# Mutating a nanobody against the ribonuclease VapC

VapC is a bacterial ribonuclease, the toxin of VapBC toxin–antitoxin systems. The site considered here is mostly helical, with hydrophobic side chains lying among polar loops and charged residues.

Target sequence: MIVLDTNVLSEIMRANPDENVLTWLDSQYVHDLHITSITVSELLYGVARLAHGKRKTALRGAIESMLDGELAGKVLAFDETAARCYAILVAQREAQGRPISSAVAQIAAICHSRDAVLATRNGKDFEATGVAVIDPWTAA

Starting nanobody (VHH): QLQLVESGGGLVQAGGSMRLSCAASGTGYIFYMGWHRQAPGKQRELVAKINAGGTDYDDSVKGRFTISRDNTKNTVYLQMNSLKVEDTAVYYCAAIVGILTLERYWGQGTQVTVSS

Structure prediction before any mutation:
Amino acid sequence: MIVLDTNVLSEIMRANPDENVLTWLDSQYVHDLHITSITVSELLYGVARLAHGKRKTALRGAIESMLDGELAGKVLAFDETAARCYAILVAQREAQGRPISSAVAQIAAICHSRDAVLATRNGKDFEATGVAVIDPWTAA
Amino acid sequence: QLQLVESGGGLVQAGGSMRLSCAASGTGYIFYMGWHRQAPGKQRELVAKINAGGTDYDDSVKGRFTISRDNTKNTVYLQMNSLKVEDTAVYYCAAIVGILTLERYWGQGTQVTVSS
Repeated sequence: MIVLDTNVLSEIMRANPDENVLTWLDSQYVHDLHITSITVSELLYGVARLAHGKRKTALRGAIESMLDGELAGKVLAFDETAARCYAILVAQREAQGRPISSAVAQIAAICHSRDAVLATRNGKDFEATGVAVIDPWTAA
Repeated sequence: QLQLVESGGGLVQAGGSMRLSCAASGTGYIFYMGWHRQAPGKQRELVAKINAGGTDYDDSVKGRFTISRDNTKNTVYLQMNSLKVEDTAVYYCAAIVGILTLERYWGQGTQVTVSS
């Protein structure tokens, strides 16, 4: 089970995505790919902020098509099991003097609750969370 | 399955203009469409591509070629201006279906010949 962070999906949707990211993605089994409900909110919020026009319409269509098709049944919720992981993870980071943002902690907790590997550009944000991380920009 | 039907190729004088069209039919979300070309004895190379994020061009065609897409017809166009003999090639329409799947489809190609 691989969870794609928001920055990976945003890169894939650019006009000219990084070739290492595309090569890494092409080497994966699509049915292993998941996202979190946190990423859904970040992607749709990013589109909701755009000025009205063809770009906003096109990006919304792309995201909705992916959620309804390739990622149907692949959105991982921040459920009670993840919430229990979250409480422990945040408390441990605070005890170490290394506080963690709410969004990062929620994603980490979801990954922990599902034994998932996280694909992200920002592996530093997930240090000492116990989450296994892949960086698609350097994995090729 | 996706089918790509190209049109608009042919013979043109150097300095002239030509417009290629590619109509897509079939199922699946078309992530992006583009044009590649293959000159005799050379490898197929990207000319231009378009997706929801925008457009991208090979440096050799910037300012001369314009890619556009009509989403209502699922059709991509390549407007080629100020054509050079070096632009002579078979031009292939390409499409990528799926944002994560990245399944590539090709047209059969259309010959563009630029005479001096």

Residues are numbered sequentially along each chain, not by an antibody scheme. Initially, the binder's CDR1 rests against target helices, CDR2 reaches the target loop around N16, and CDR3 combines hydrophobic packing with hydrogen bonds to target E70.

All structures and outcomes here are computed rather than measured. Each trial is compared with the template, the best design so far.

## Trial 1: Y29H

Variant Y29H is predicted to lower affinity. Binder Y29, in CDR1, lies against target A62 and S65. The smaller, more polar histidine may cover this helix less well, but the variant cannot be placed reliably.

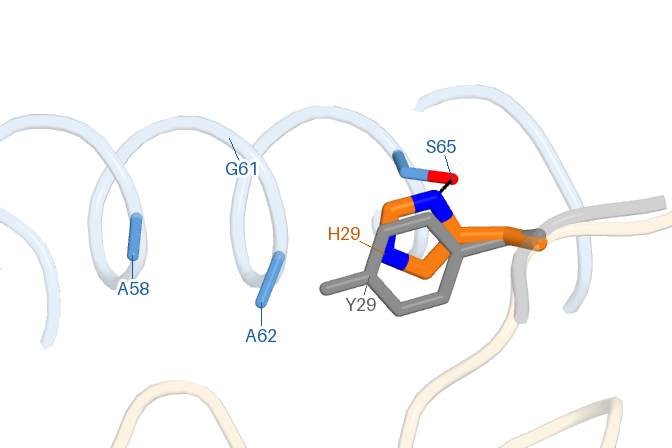
Y29H near target A58, G61, A62 and S65, with the old side chain gray, the new one orange and target residues blue. In every panel, a dashed line is a polar contact in that particular model; the discussion ignores those that don't recur across predictions.

## Trial 2: Y29H, I99N and T101M

If these mutations are introduced, predicted binding is greatly impaired. Besides changing Y29, they replace two CDR3 residues: I99, which touches target M13, A62 and M66, and T101, which hydrogen-bonds to target E70. Asparagine seems ill suited to that nonpolar patch, but the binding geometry is uncertain and the individual effects cannot be separated.

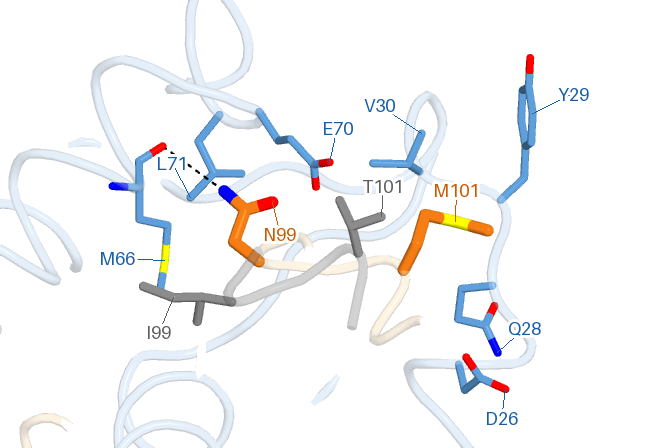
I99N and T101M near target V30, M66, E70 and L71.

## Trial 3: Y29V

Relative to the template, Y29V gives a poorer predicted binder, again without a dependable structure. Since both valine and histidine fall short, tyrosine's reach toward target A62 and S65 probably matters.

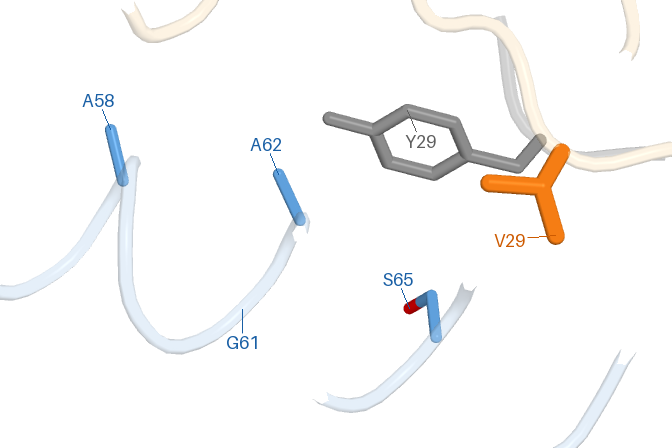
Y29V near target A58, G61, A62 and S65.

## Trial 4: L102R

Variant L102R is predicted to enhance affinity greatly and becomes the template. Leucine at this CDR3 position contacts only target L25. Arginine lies along target L22, L25 and D26 and forms a salt bridge with D26. Its long hydrocarbon stem and positive tip appear to suit a hydrophobic patch with an acidic edge. Nearby, binder T101 gains contact with target V30, while binder L100 leaves target L25.

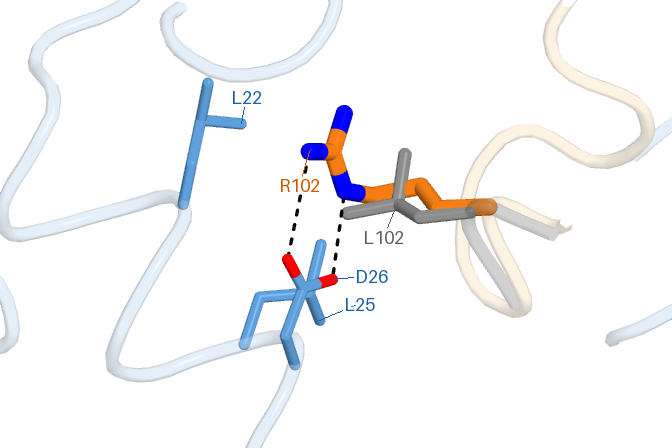
L102R near target L22, L25 and D26.

## Trial 5: L100N

If L100N is introduced, a large impairment of binding is expected. Binder L100, in CDR3, nestles against target L33, E70 and L71, and its backbone hydrogen-bonds to E70. No reliable arrangement emerges for the variant, but burying a polar amide among leucines is likely to be costly.

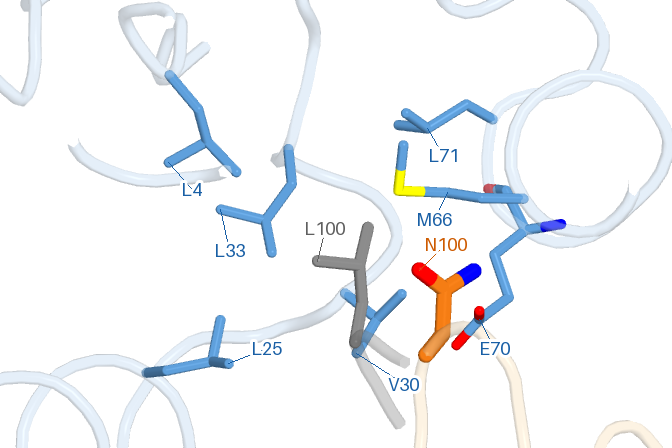
L100N, laid onto the earlier design's pose, near target L33, M66, E70 and L71.

## Trial 6: R102K

Relative to the template, R102K makes a poorer predicted binder. Lysine keeps the salt bridge to target D26 but loses arginine's packing, including that against target L22 and L25. Although contacts also shift elsewhere, this suggests that charge alone is insufficient.

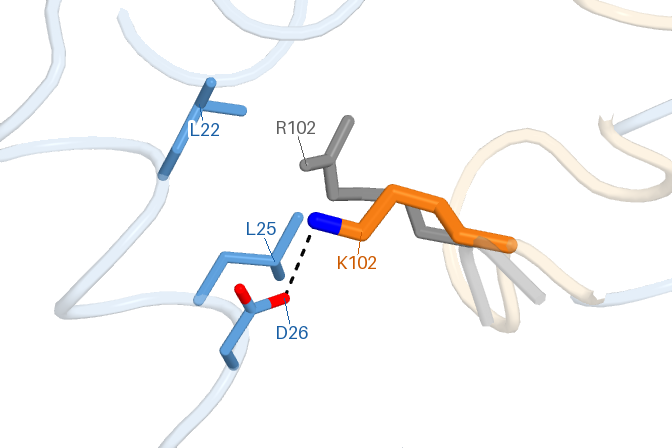
R102K near target L22, L25 and D26.

## Trial 7: A52G, L100F and R102A

This variant is predicted to lower affinity sharply. Glycine removes the CDR2 methyl group that touches target A58 and L59, phenylalanine adds bulk where leucine meets target L33 and L71, and alanine cannot pair with target D26. Any of these could contribute, and the modelled complex is too uncertain to distinguish them.

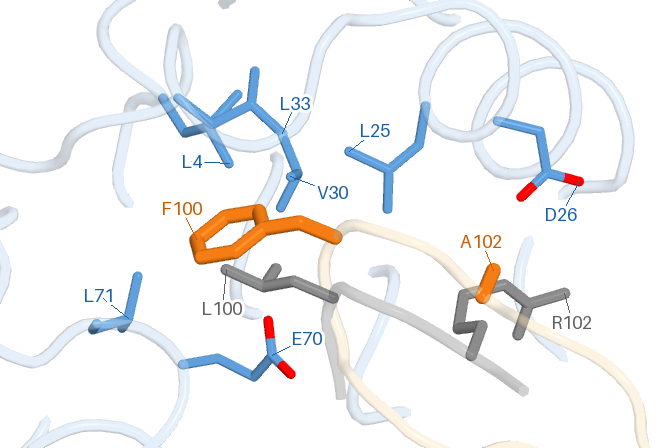
L100F and R102A near target L25, D26, L33 and L71.

## Trial 8: D56Y

If D56Y is introduced, predicted binding improves, so it joins L102R in the template. In CDR2, aspartate both touches and hydrogen-bonds to target N16. Tyrosine keeps only the packing, and its broad ring may cover the loop better. Binder N51 also gains a hydrogen bond to the backbone of target M13.

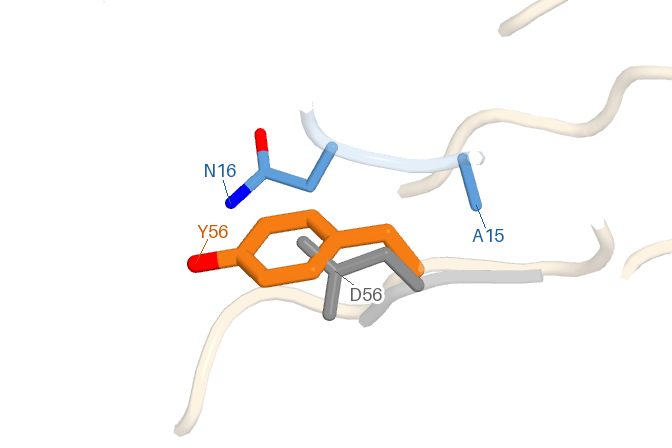
D56Y near target A15 and N16.

## Trial 9: R102M

Compared with the template, R102M is modelled as a poorer binder. Methionine preserves contact with target L22 and L25 but loses the salt bridge to D26. This complements the lysine result: each substitute supplies one part of arginine's interaction, and neither part seems enough.

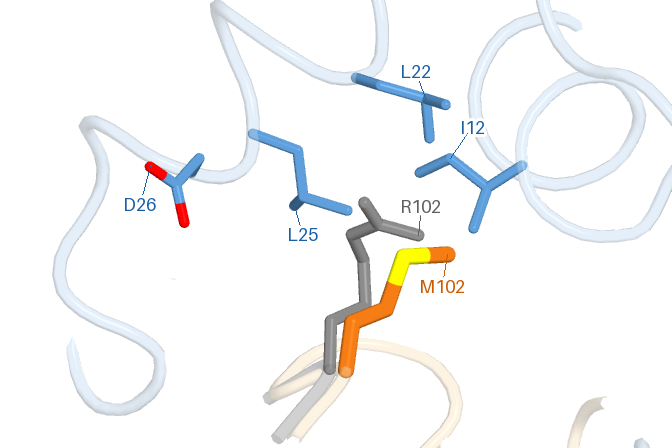
R102M near target I12, L22, L25 and D26.

## Trial 10: G28D, Y56D and V97E

This combination is computed to lower affinity. The restored aspartate at binder position 56 only grazes target N16, consistent with the preference for tyrosine in trial 8. Binder positions 28 (CDR1) and 97 (CDR3) have no stable target contact before or after, so the effect of their new charges is unresolved.

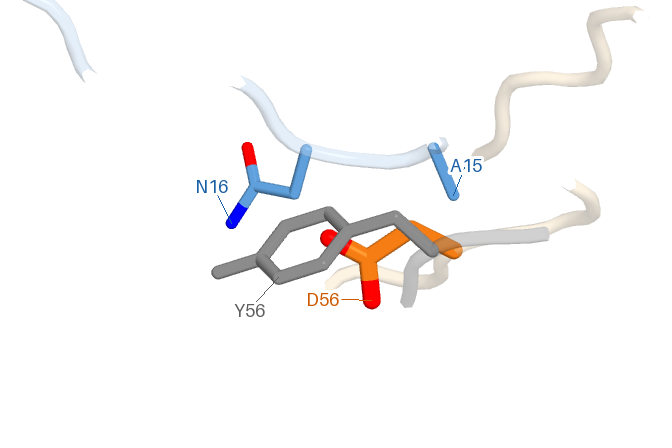
Y56D near target A15 and N16.

## Trial 11: I99L

If I99L is introduced, predicted binding is impaired. Leucine retains contact with target M13 and M66 and the backbone hydrogen bond to target E70, but exchanges target A62 for I12. Binder N51 also loses its bond to target M13. The two side chains are isomers, so shape probably matters here as well as hydrophobicity.

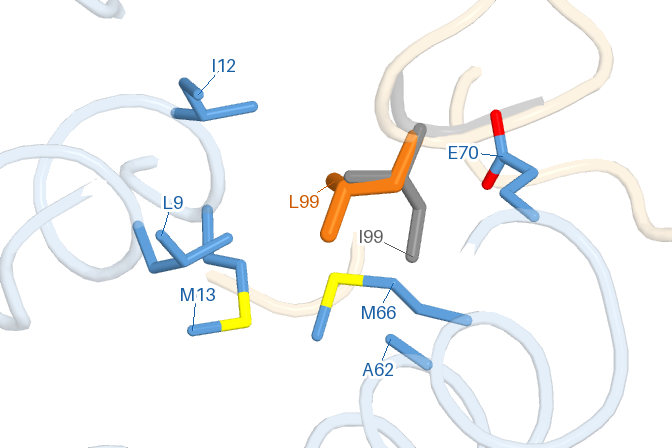
I99L near target I12, M13, A62, M66 and E70.

## Trial 12: F31K

Relative to the template, F31K gives a far poorer predicted binder. The CDR1 phenylalanine rests on target M13 and A62, whereas lysine instead hydrogen-bonds to the backbone of target I12. That bond apparently cannot repay the lost packing and the cost of bringing a charge onto a nonpolar surface.

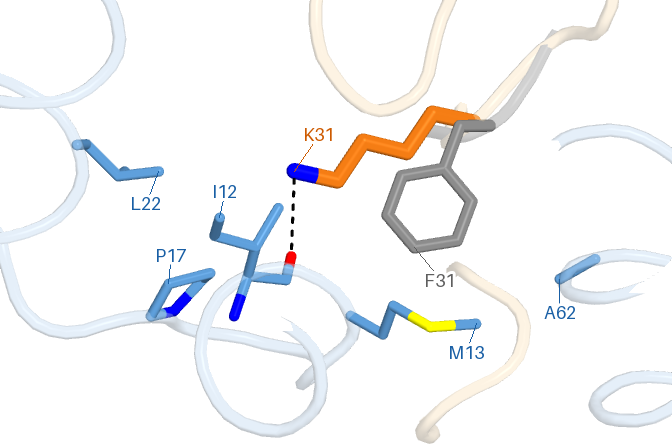
F31K near target I12, M13 and A62.

## Trial 13: R102I

Variant R102I is predicted to lower affinity greatly. Isoleucine touches target D26 without pairing with its charge, and no longer contacts target L22 or L25. Losing both features may explain why it fares worse against its template than lysine or methionine does.

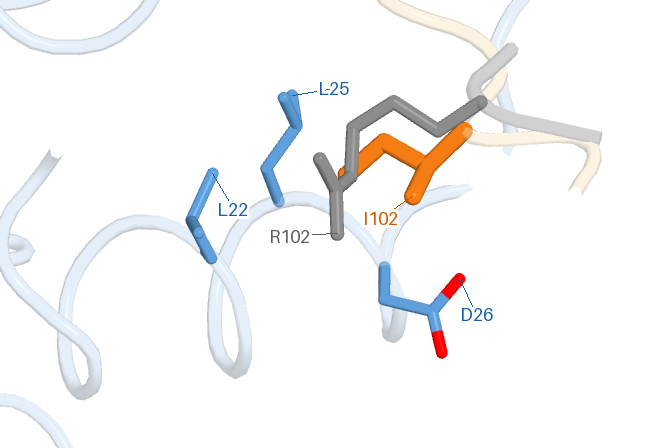
R102I near target L22, L25 and D26.

## Trial 14: I30V, Y32A and T55A

If these mutations are introduced, predicted binding improves, and all three enter the template. Binder Y32, in CDR1, touches target A15 and P17 and hydrogen-bonds to the target backbone at R14 and A15; alanine keeps none of this. Binder position 30 (CDR1) makes no lasting contact in either form, and position 55 (CDR2) still only brushes target A15. The contacts do not explain the gain, and no single mutation can be credited.

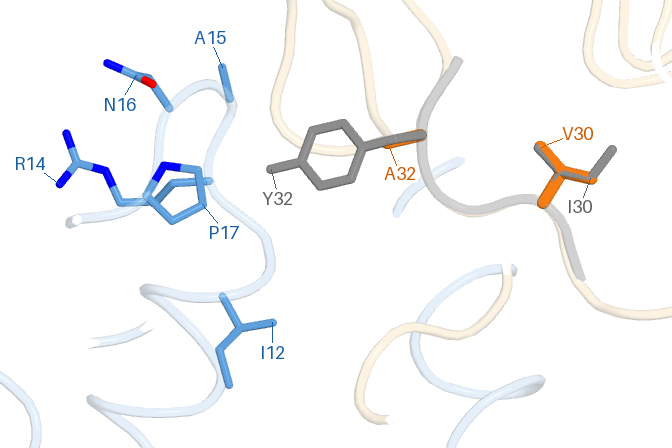
Y32A and I30V with target R14, A15, N16 and P17.

## Trial 15: G54I

Relative to the template, G54I makes a much poorer predicted binder. This CDR2 glycine scarcely meets target A15. Isoleucine packs against target A15 and R55, but binder A52 loses contact with target A58. A branched side chain may disturb a turn that relies on glycine's flexibility, outweighing the added contacts.

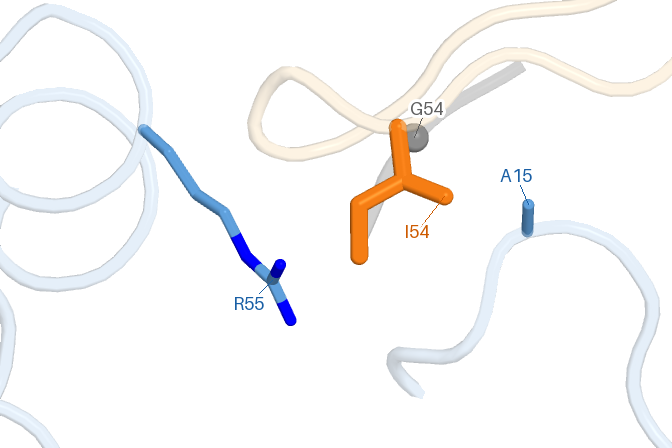
G54I near target A15 and R55.

## Trial 16: T101Y

Variant T101Y is predicted to leave affinity about the same, and the template keeps threonine. Both residues touch target V30 and bond to target E70 through their backbone. Tyrosine replaces threonine's side-chain hydrogen bond to E70 with packing, apparently an even exchange.

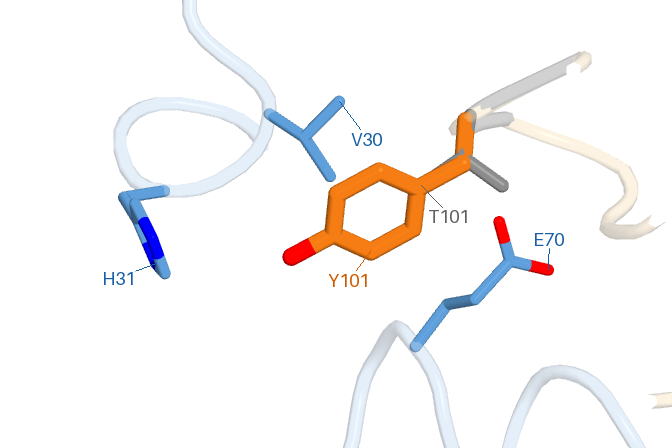
T101Y near target V30, H31 and E70.

## The final design

The best design is that of trial 14, carrying I30V, Y32A, T55A, D56Y and L102R. It is predicted to bind far better than the start, and its interface is modelled with confidence.

Final sequence: QLQLVESGGGLVQAGGSMRLSCAASGTGYVFAMGWHRQAPGKQRELVAKINAGGAYYDDSVKGRFTISRDNTKNTVYLQMNSLKVEDTAVYYCAAIVGILTRERYWGQGTQVTVSS

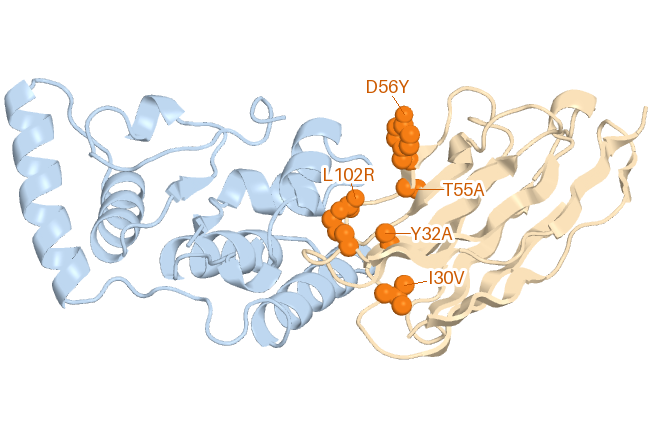
The final complex, with the target pale blue, the binder pale orange and side chains that differ from the start as orange spheres.

## What VapC wants from a binder

In CDR3, the predictions favor arginine at position 102, spanning target L22 and L25 to pair with D26. They also favor binder I99 and L100 on the hydrophobic surface around target M66, with backbone hydrogen bonds to target E70. Binder position 101 accepts threonine or tyrosine.

In the other loops, aromatic side chains are preferred: binder Y29 against target A62 and S65, binder F31 against target M13 and A62, and binder Y56 against target A15 and N16. The smaller residues at binder positions 30, 32 and 55 are favored as a group.

The predictions argue against polar or charged replacements for binder F31 and L100, smaller residues at 29, leucine at 99, bulk at 54, and any residue at 102 that gives up either the packing or the positive charge.